# Designing a minibinder against Neurotrophin-4

The target is Neurotrophin-4 from Clupeocephala.

Target sequence: RHTLSRHKRQLEHVGPERSVCESISRWVMDRRTAIDSHWHNVTVLNKFPTKKGMLAQYFYETKCRGPDHRGARVEHGVAGAGCLGVDKKHWVSECQTKQSFVRAFTSDNVRGTGWRWIRIDSSCVCVLYSRNHKRRGTR

Starting binder sequence: NKETLKMLKLALKGSIEDLKEAIENKKEGKPEPLPGYTWEEQIEQKIEDIEDLIETIKEYEKQ

The two are predicted to dock like this:
Amino acid sequence: RHTLSRHKRQLEHVGPERSVCESISRWVMDRRTAIDSHWHNVTVLNKFPTKKGMLAQYFYETKCRGPDHRGARVEHGVAGAGCLGVDKKHWVSECQTKQSFVRAFTSDNVRGTGWRWIRIDSSCVCVLYSRNHKRRGTR
Amino acid sequence: NKETLKMLKLALKGSIEDLKEAIENKKEGKPEPLPGYTWEEQIEQKIEDIEDLIETIKEYEKQ
Repeated sequence: RHTLSRHKRQLEHVGPERSVCESISRWVMDRRTAIDSHWHNVTVLNKFPTKKGMLAQYFYETKCRGPDHRGARVEHGVAGAGCLGVDKKHWVSECQTKQSFVRAFTSDNVRGTGWRWIRIDSSCVCVLYSRNHKRRGTR
Repeated sequence: NKETLKMLKLALKGSIEDLKEAIENKKEGKPEPLPGYTWEEQIEQKIEDIEDLIETIKEYEKQ
């Protein structure tokens, strides 16, 4: 199959995979509060009910790595910074933490206890803004 | 398992309040807070949560 050989050669011409934005992920087991889908501040309970008893409640959260403010250099590919590997001639870029909603067992002083959608950090993505590029010969 | 039953009953009460809030938000035409998830779907989910809580409470009360 000559097509498979050509596809394999294309992959061999590329360098190793690299992220354009650095992320940090961790299991969050000590969350006490969160903002729900209605922008209410809710208490996050450490356990949730099932028919067989209460189970521990955990969240897997991912955000952009924060910049190292000890360094003298501007860091790229971290929270709020430009993305790695982006053509700056055509794009302004920024690494941004994005949130998603997950169901969580919560308590609210007004609404009581219950399942609510809360915001957690879920990814670090590169956001691109197009530049208005002008050729030098067209001034 | 009296502490679990107490928590389940609190969750039932809270879920009923959440359902009432969702219905009112829909009537008032408030924008959907969850992209891609309609008020109708959220209300249906909350009704299912309430039904599950009632069934779970009944299971614990048999013990």

All structures and binding effects described here are predicted by computer, and none has been measured in a laboratory.

## The first helix and its neighbours

Q: What happens when the starting binder takes three mutations: glycine 14 to alanine and glutamate 21 to aspartate in the first helix, and lysine 46 to leucine in the second?

A: The combination is predicted to weaken binding greatly. Originally, Gly14 lies near target Arg111, Thr113 and Arg116, Glu21 forms a salt bridge with target Arg111, and Lys46 hydrogen-bonds to the backbone of target Trp115. Alanine adds bulk, aspartate shortens the acid's reach, and leucine's side chain cannot hydrogen-bond. Any of these could matter, but the mutant has no reliable modelled placement. The starting design remains the current lead.

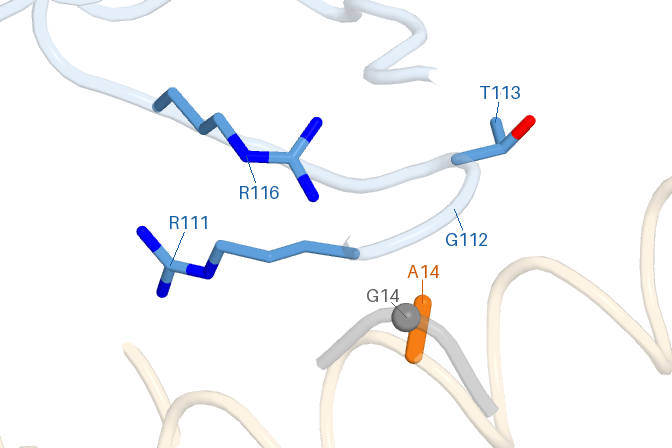
Glycine 14 to alanine near target Arg111, Thr113 and Arg116, with the old side chain gray, the new one orange and target residues blue. Each close-up shows one of several predicted models, with close polar atoms joined by dashes; some don't hold up in repeat predictions, and the text doesn't count them.

Q: How does leucine 10 to glutamine, in the first helix, affect the design?

A: It is predicted to strengthen binding, and this mutant becomes the current lead. Both side chains only graze target Thr113, although elsewhere binder Gln42 gains a hydrogen bond to target Trp117. A polar amide may suit the surroundings of a threonine better than a hydrocarbon does, but the local contacts do not explain the gain.

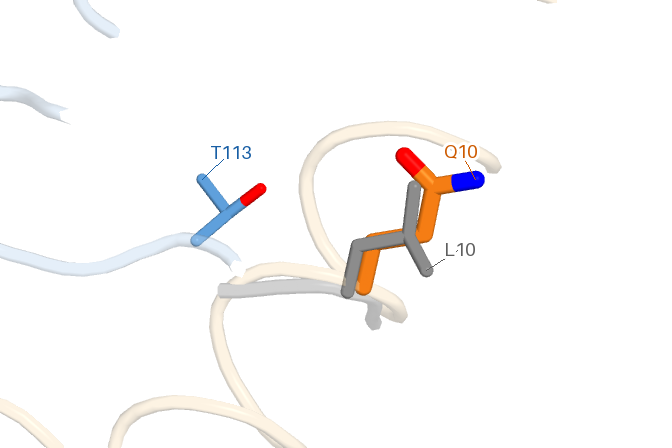
Leucine 10 to glutamine beside target Thr113.

Q: What follows from threonine 4 to tyrosine and leucine 8 to asparagine in the first helix, with tryptophan 39 to leucine in the second?

A: Binding is predicted to weaken sharply, so none is kept. In the current lead, Thr4 rests against target Met54, Leu8 against target Pro49, and Trp39 brushes target His38. The mutant cannot be placed with confidence. A bulky tyrosine or a polar asparagine might disrupt the nonpolar packing, though the three effects cannot be separated.

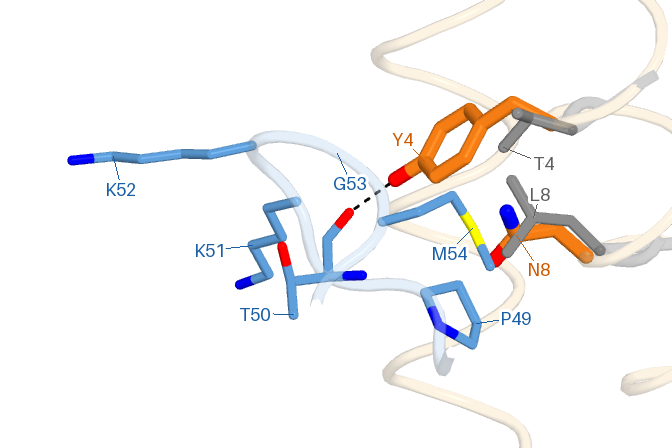
Threonine 4 to tyrosine and leucine 8 to asparagine along the target stretch from Pro49 to Met54.

Q: What does serine 15 to lysine do in the first helix?

A: It is predicted to weaken binding greatly, and serine stays. Ser15 makes glancing contact with target Thr113 and Gly114, while the lysine mutant has no dependable bound arrangement. A long, positive side chain may fit poorly so near the target backbone and its neighbouring arginines.

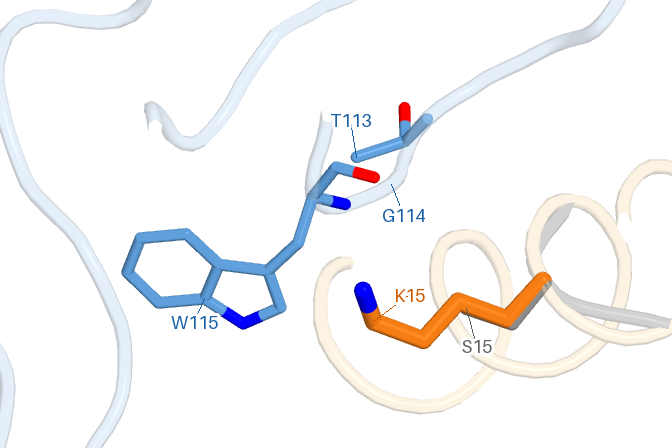
Serine 15 to lysine, laid onto the earlier design's pose, with target Thr113, Gly114 and Trp115.

## Around the target's arginines and Thr113

Q: What is the effect of combining aspartate 18 to threonine, tyrosine 37 to methionine and aspartate 49 to lysine, across both helices and the loop between them?

A: This set is predicted to weaken binding severely and is dropped. In the current lead, Asp18 and Asp49 form salt bridges with target Arg116 and Arg103 respectively, and Tyr37 lightly touches target Trp117. No trustworthy complex emerges for the mutant. Removing one negative charge and reversing another opposite arginines is a plausible cause, although no mutation is isolated.

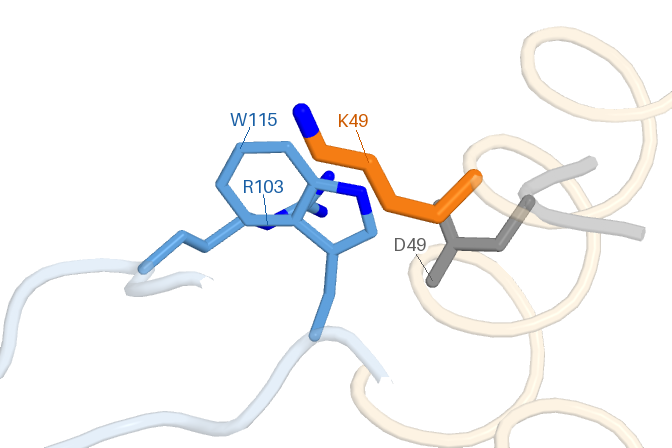
Aspartate 49 to lysine near target Arg103 and Trp115.

Q: How does tryptophan 39 to histidine fare in the second helix?

A: Predicted binding is about the same, and the current lead stands. Trp39 only skims target His38, and the smaller histidine has no lasting target contact. Binder Glu21 gains a salt bridge with target Arg111, binder Gln45 replaces Gln42 in hydrogen-bonding to target Trp117, and binder Pro33 leaves target Ser37. The large ring seems to contribute little to the interface.

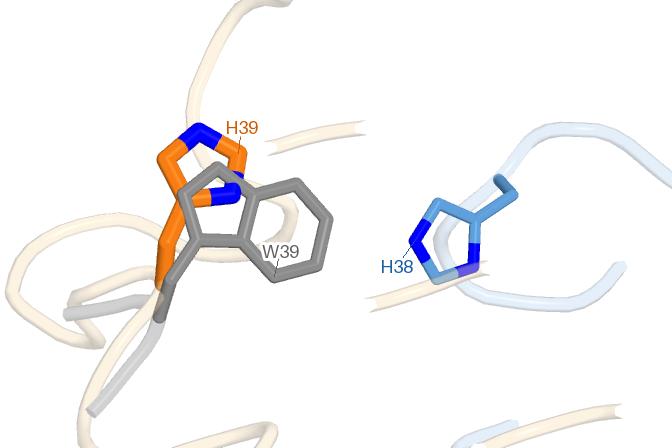
Tryptophan 39 to histidine beside target His38.

Q: Back in the first helix, what comes of glutamine 10 to phenylalanine?

A: The mutation is predicted to weaken binding greatly and is not kept. Gln10 has only marginal contact with target Thr113, yet the phenylalanine mutant finds no convincing placement. A large nonpolar ring may be a poor match for this polar spot.

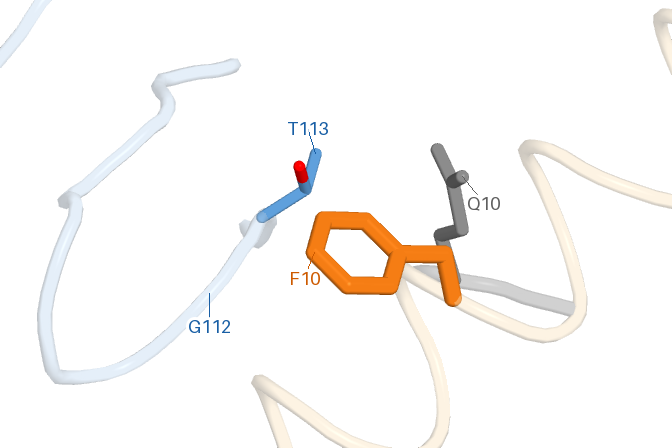
Glutamine 10 to phenylalanine near target Gly112 and Thr113.

Q: And glutamine 10 to valine?

A: Binding is again predicted to weaken greatly, so Gln10 stays. Valine grazes target Thr113 as glutamine does, but binder Gln42 loses its hydrogen bond to target Trp117. Since leucine, phenylalanine and valine all trail glutamine despite their different sizes, polarity is probably what this position favors.

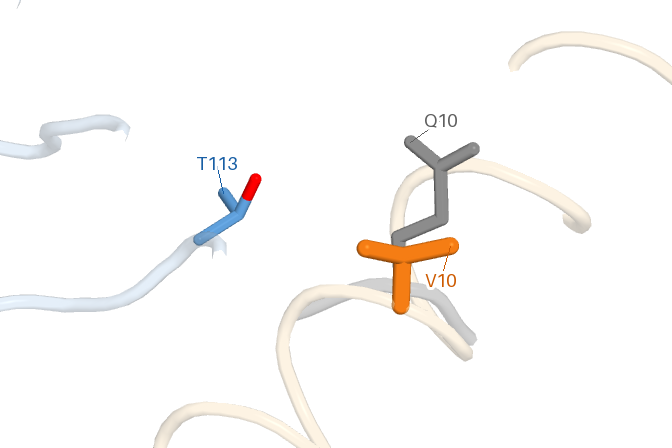
Glutamine 10 to valine beside target Thr113.

Q: What does the charge reversal glutamate 17 to arginine do in the same helix?

A: It leaves predicted binding essentially unchanged and is not carried forward. Glu17 has no stable target partner, whereas arginine hydrogen-bonds to the backbone of target Val110 and lies against target Arg111. Meanwhile, the bond from binder Gln42 to target Trp117 disappears. The gains and the loss may cancel.

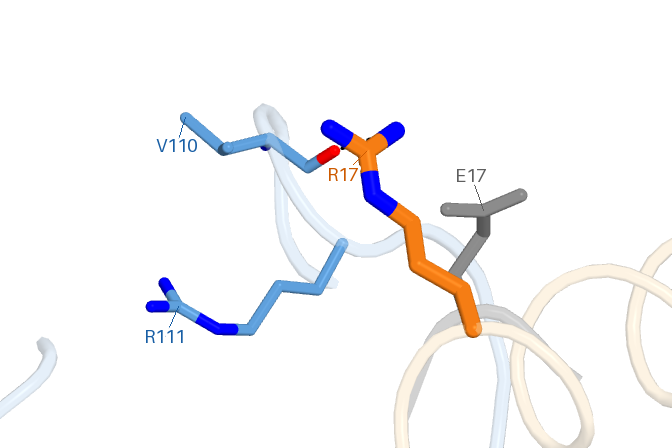
Glutamate 17 to arginine with target Val110 and Arg111.

Q: What if glutamate 17 to threonine accompanies glutamine 45 to histidine and aspartate 49 to proline, both in the second helix?

A: Together they are predicted to weaken binding sharply, leaving the current lead in place. Beforehand, binder Gln45 rests on target Arg103 and binder Asp49 pairs with its charge. Afterward, the binder's position is uncertain. Proline removes that negative charge and tends to break helices, which makes it a likely contributor, but the other mutations may share the blame.

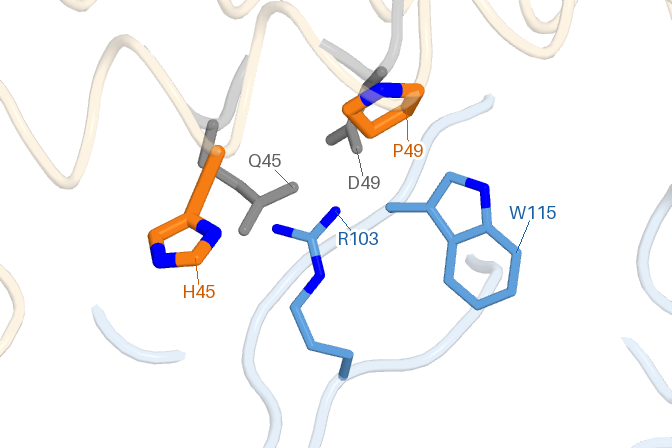
Aspartate 49 to proline and glutamine 45 to histidine near target Arg103 and Trp115.

## The binder loop and the aromatic patch

Q: In the loop joining the helices, what is the result of leucine 34 to alanine?

A: Alanine is predicted to weaken binding and is set aside. Leu34 sits against target Phe101 and Trp117, while alanine reaches only Phe101. Binder Met7 also loses target Met54, and binder Gln42 its bond to Trp117. New contacts from binder Glu21 to target Arg111 and binder Tyr37 to Trp117 apparently fail to compensate. The aromatic patch seems to need more nonpolar surface than a methyl group offers.

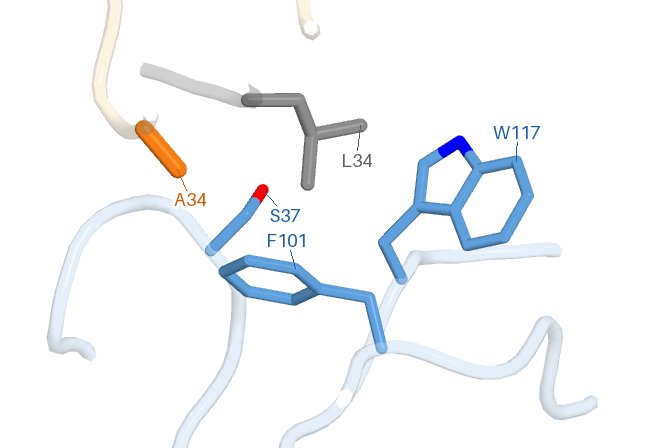
Leucine 34 to alanine with target Ser37, Phe101 and Trp117.

Q: What about leucine 34 to isoleucine?

A: Isoleucine is predicted to strengthen binding, and it joins Gln10 in the current lead. It keeps contact with target Phe101 and Trp117 and adds target Ser37. Binder Tyr37 settles against Trp117, although binder Gln42 loses its hydrogen bond there. Leucine and isoleucine are equal in size, so branching closer to the backbone probably gives a better fit.

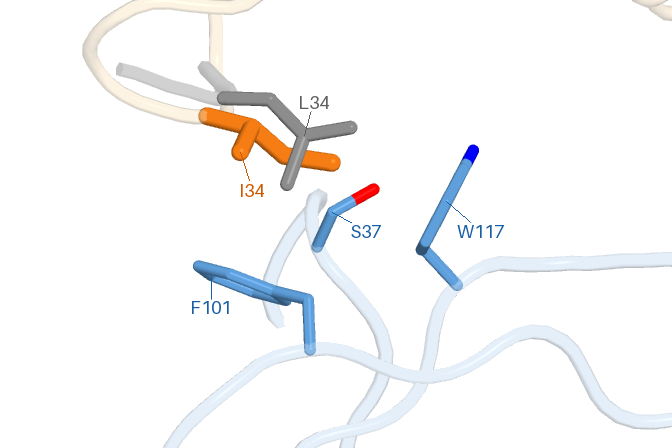
Leucine 34 to isoleucine with target Ser37, Phe101 and Trp117.

## The second helix, the loop and target Arg103

Q: How does the design respond to lysine 46 to aspartate in the second helix?

A: Binding is predicted to weaken greatly, and the current lead is unchanged. Lys46 donates a hydrogen bond to the backbone of target Trp115. Aspartate cannot do this, and here it scarcely reaches target Arg103. The mutant seems to surrender a useful bond without earning a salt bridge, even though binder Gln42 regains its bond to target Trp117.

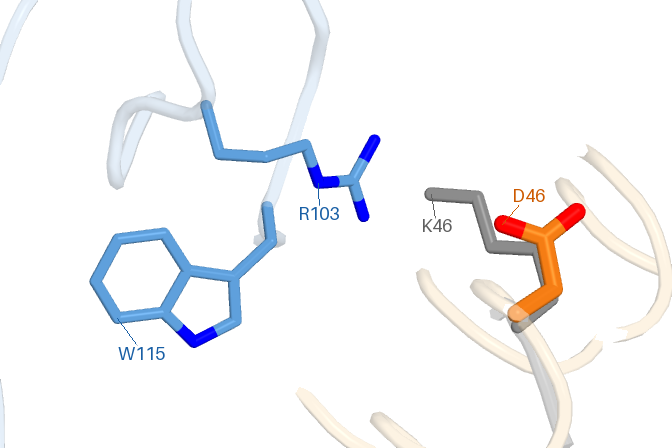
Lysine 46 to aspartate near target Arg103 and Trp115.

Q: What results from glutamate 21 to aspartate in the first helix, plus glutamine 45 to isoleucine and tyrosine 60 to tryptophan in the second?

A: The trio is predicted to weaken binding and is not adopted. Binder Asp21 loses glutamate's faint contact with target Arg111, while Ile45 still leans on target Arg103. Binder Tyr60 hydrogen-bonds to the backbones of target Thr50 and Gly53, whereas tryptophan keeps the Thr50 bond and lies against Gly53. Packing also appears between binder Met7, Pro35 and Glu55 and target Pro49, Phe101 and Lys51 respectively. These contacts do not readily explain the decline, though losing the polar Gln45 might contribute.

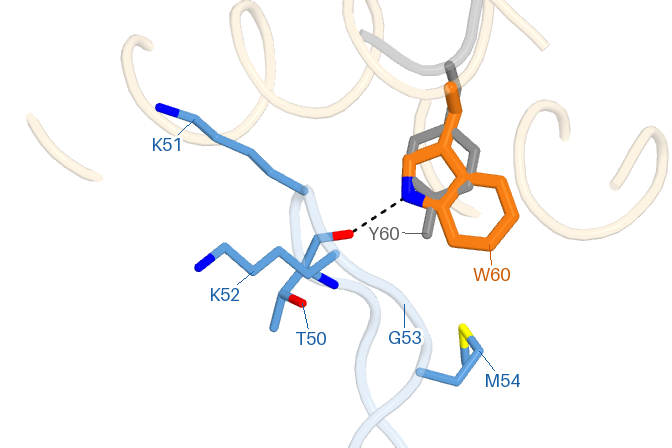
Tyrosine 60 to tryptophan along the target stretch from Thr50 to Met54.

Q: What does glutamine 45 to leucine do alone?

A: It is predicted to weaken binding severely, so glutamine stays. The side chain shifts from target Arg103 to target Trp117, and binder Lys46 loses its hydrogen bond to the target's Trp115 backbone. Binder Glu21 does gain a salt bridge with target Arg111. A nonpolar residue may suit the arginine's surroundings poorly, which would also fit the mutant carrying Ile45.

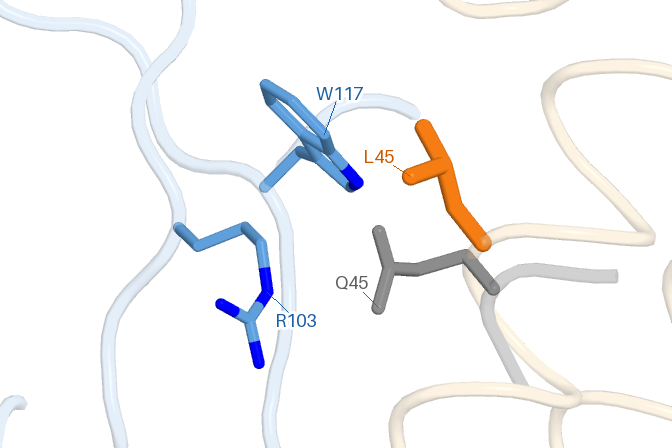
Glutamine 45 to leucine near target Arg103 and Trp117.

Q: In the loop, how does isoleucine 34 to phenylalanine compare?

A: Phenylalanine is predicted to weaken binding, and Ile34 is retained. Both residues contact target Ser37, Phe101 and Trp117, but in the mutant binder Lys46 sits close to the similarly charged target Arg103. The larger ring may nudge the binder into this unfavorable arrangement.

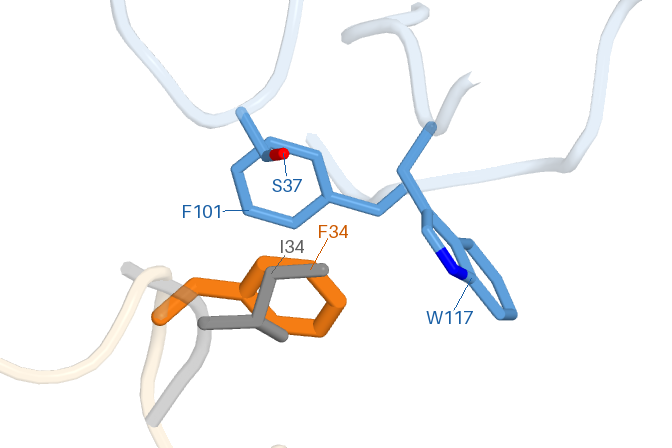
Isoleucine 34 to phenylalanine with target Ser37, Phe101 and Trp117.

Q: What happens when the second helix takes lysine 46 to aspartate, aspartate 49 to glutamate and tyrosine 60 to tryptophan together?

A: The combination is predicted to strengthen binding, and all three enter the current lead. Position 46 trades its bond to the target's Trp115 backbone for a salt bridge with target Arg103. Binder Glu49, like the aspartate before it, pairs with Arg103 and rests on Trp115. Binder Trp60 keeps the backbone bond to target Thr50, gives up the one to Gly53, and covers target Gly53 and Met54.

The first helix also adjusts. Its Thr4 meets target Pro49, Gln10 hydrogen-bonds to the backbone of target Thr113, Met7 moves from target Met54 and Phe105 to Thr113, and Ala11 stops packing against Thr113.

Asp46 alone is strongly unfavorable, so its effect evidently depends on its companions. The longer Glu49 may let both acids engage Arg103, but no single mutation can be given the credit.

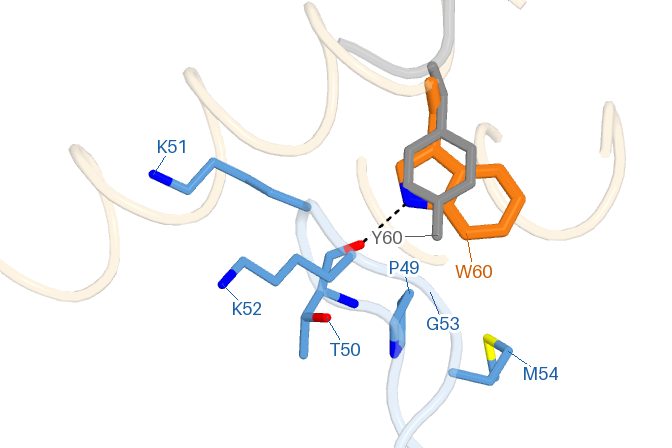
Tyrosine 60 to tryptophan along the target stretch from Pro49 to Met54.

Q: What is the effect of glutamate 55 to aspartate, also in the second helix?

A: Predicted binding holds about level, and Glu55 stays. Glutamate forms a salt bridge with target Lys51, while the shorter aspartate simply rests against it. This suggests that the bridge adds little, as is common for charge pairs exposed to water.

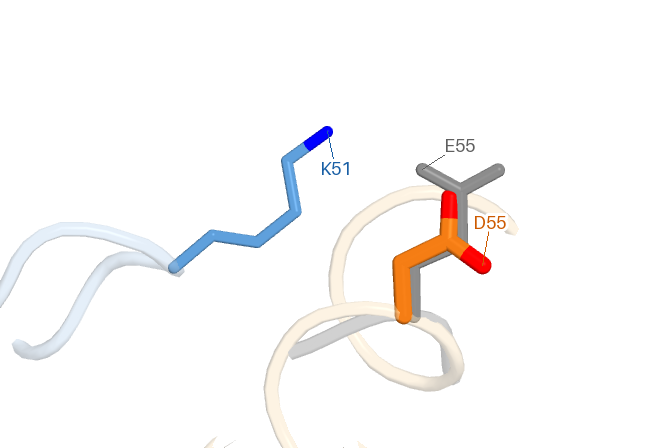
Glutamate 55 to aspartate beside target Lys51.

## The interface as a whole

The best design carries leucine 10 to glutamine, leucine 34 to isoleucine, lysine 46 to aspartate, aspartate 49 to glutamate and tyrosine 60 to tryptophan. It is predicted to bind far more strongly than the starting binder, and its interface is modelled with confidence.

Final binder sequence: NKETLKMLKQALKGSIEDLKEAIENKKEGKPEPIPGYTWEEQIEQDIEEIEDLIETIKEWEKQ

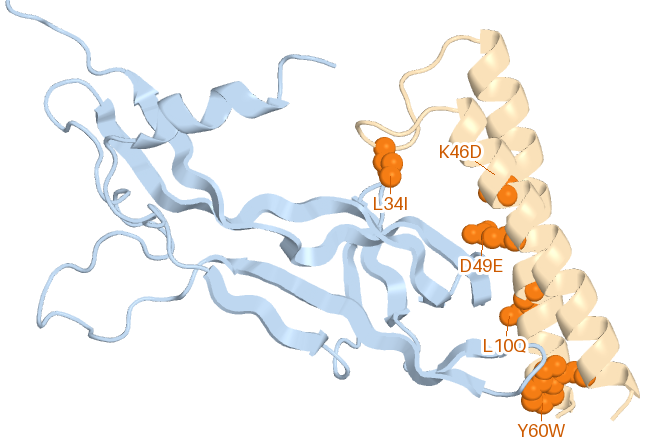
The whole final complex, with the target pale blue, the binder pale orange and side chains that differ from the start as orange spheres.

The predictions favor a binder that meets the target's arginines with acids. Binder Asp18, Asp46 and Glu49 gather around target Arg103, and Asp18 also reaches target Arg111, although Asp46 is favored only in the company of Glu49 and Trp60. Against target Phe101 and Trp117, position 34 does best with a medium-sized, branched nonpolar residue, isoleucine, supported by binder Pro35 and Tyr37.

Polar glutamine is preferred at binder position 10, beside target Thr113, and at position 45. The target stretch from Pro49 to Met54 is held by packing from binder Thr4, Leu8 and Thr56, and by an aromatic residue at position 60 that can hydrogen-bond to its backbone. Binder positions 17, 39 and 55 tolerate the single mutations tried.

The predictions argue against nonpolar residues at binder positions 10 and 45, lysine at 15, alanine or phenylalanine at 34, and aspartate at 46 on its own. Lysine and proline at position 49 also look unfavorable, though that evidence comes only from combined mutations.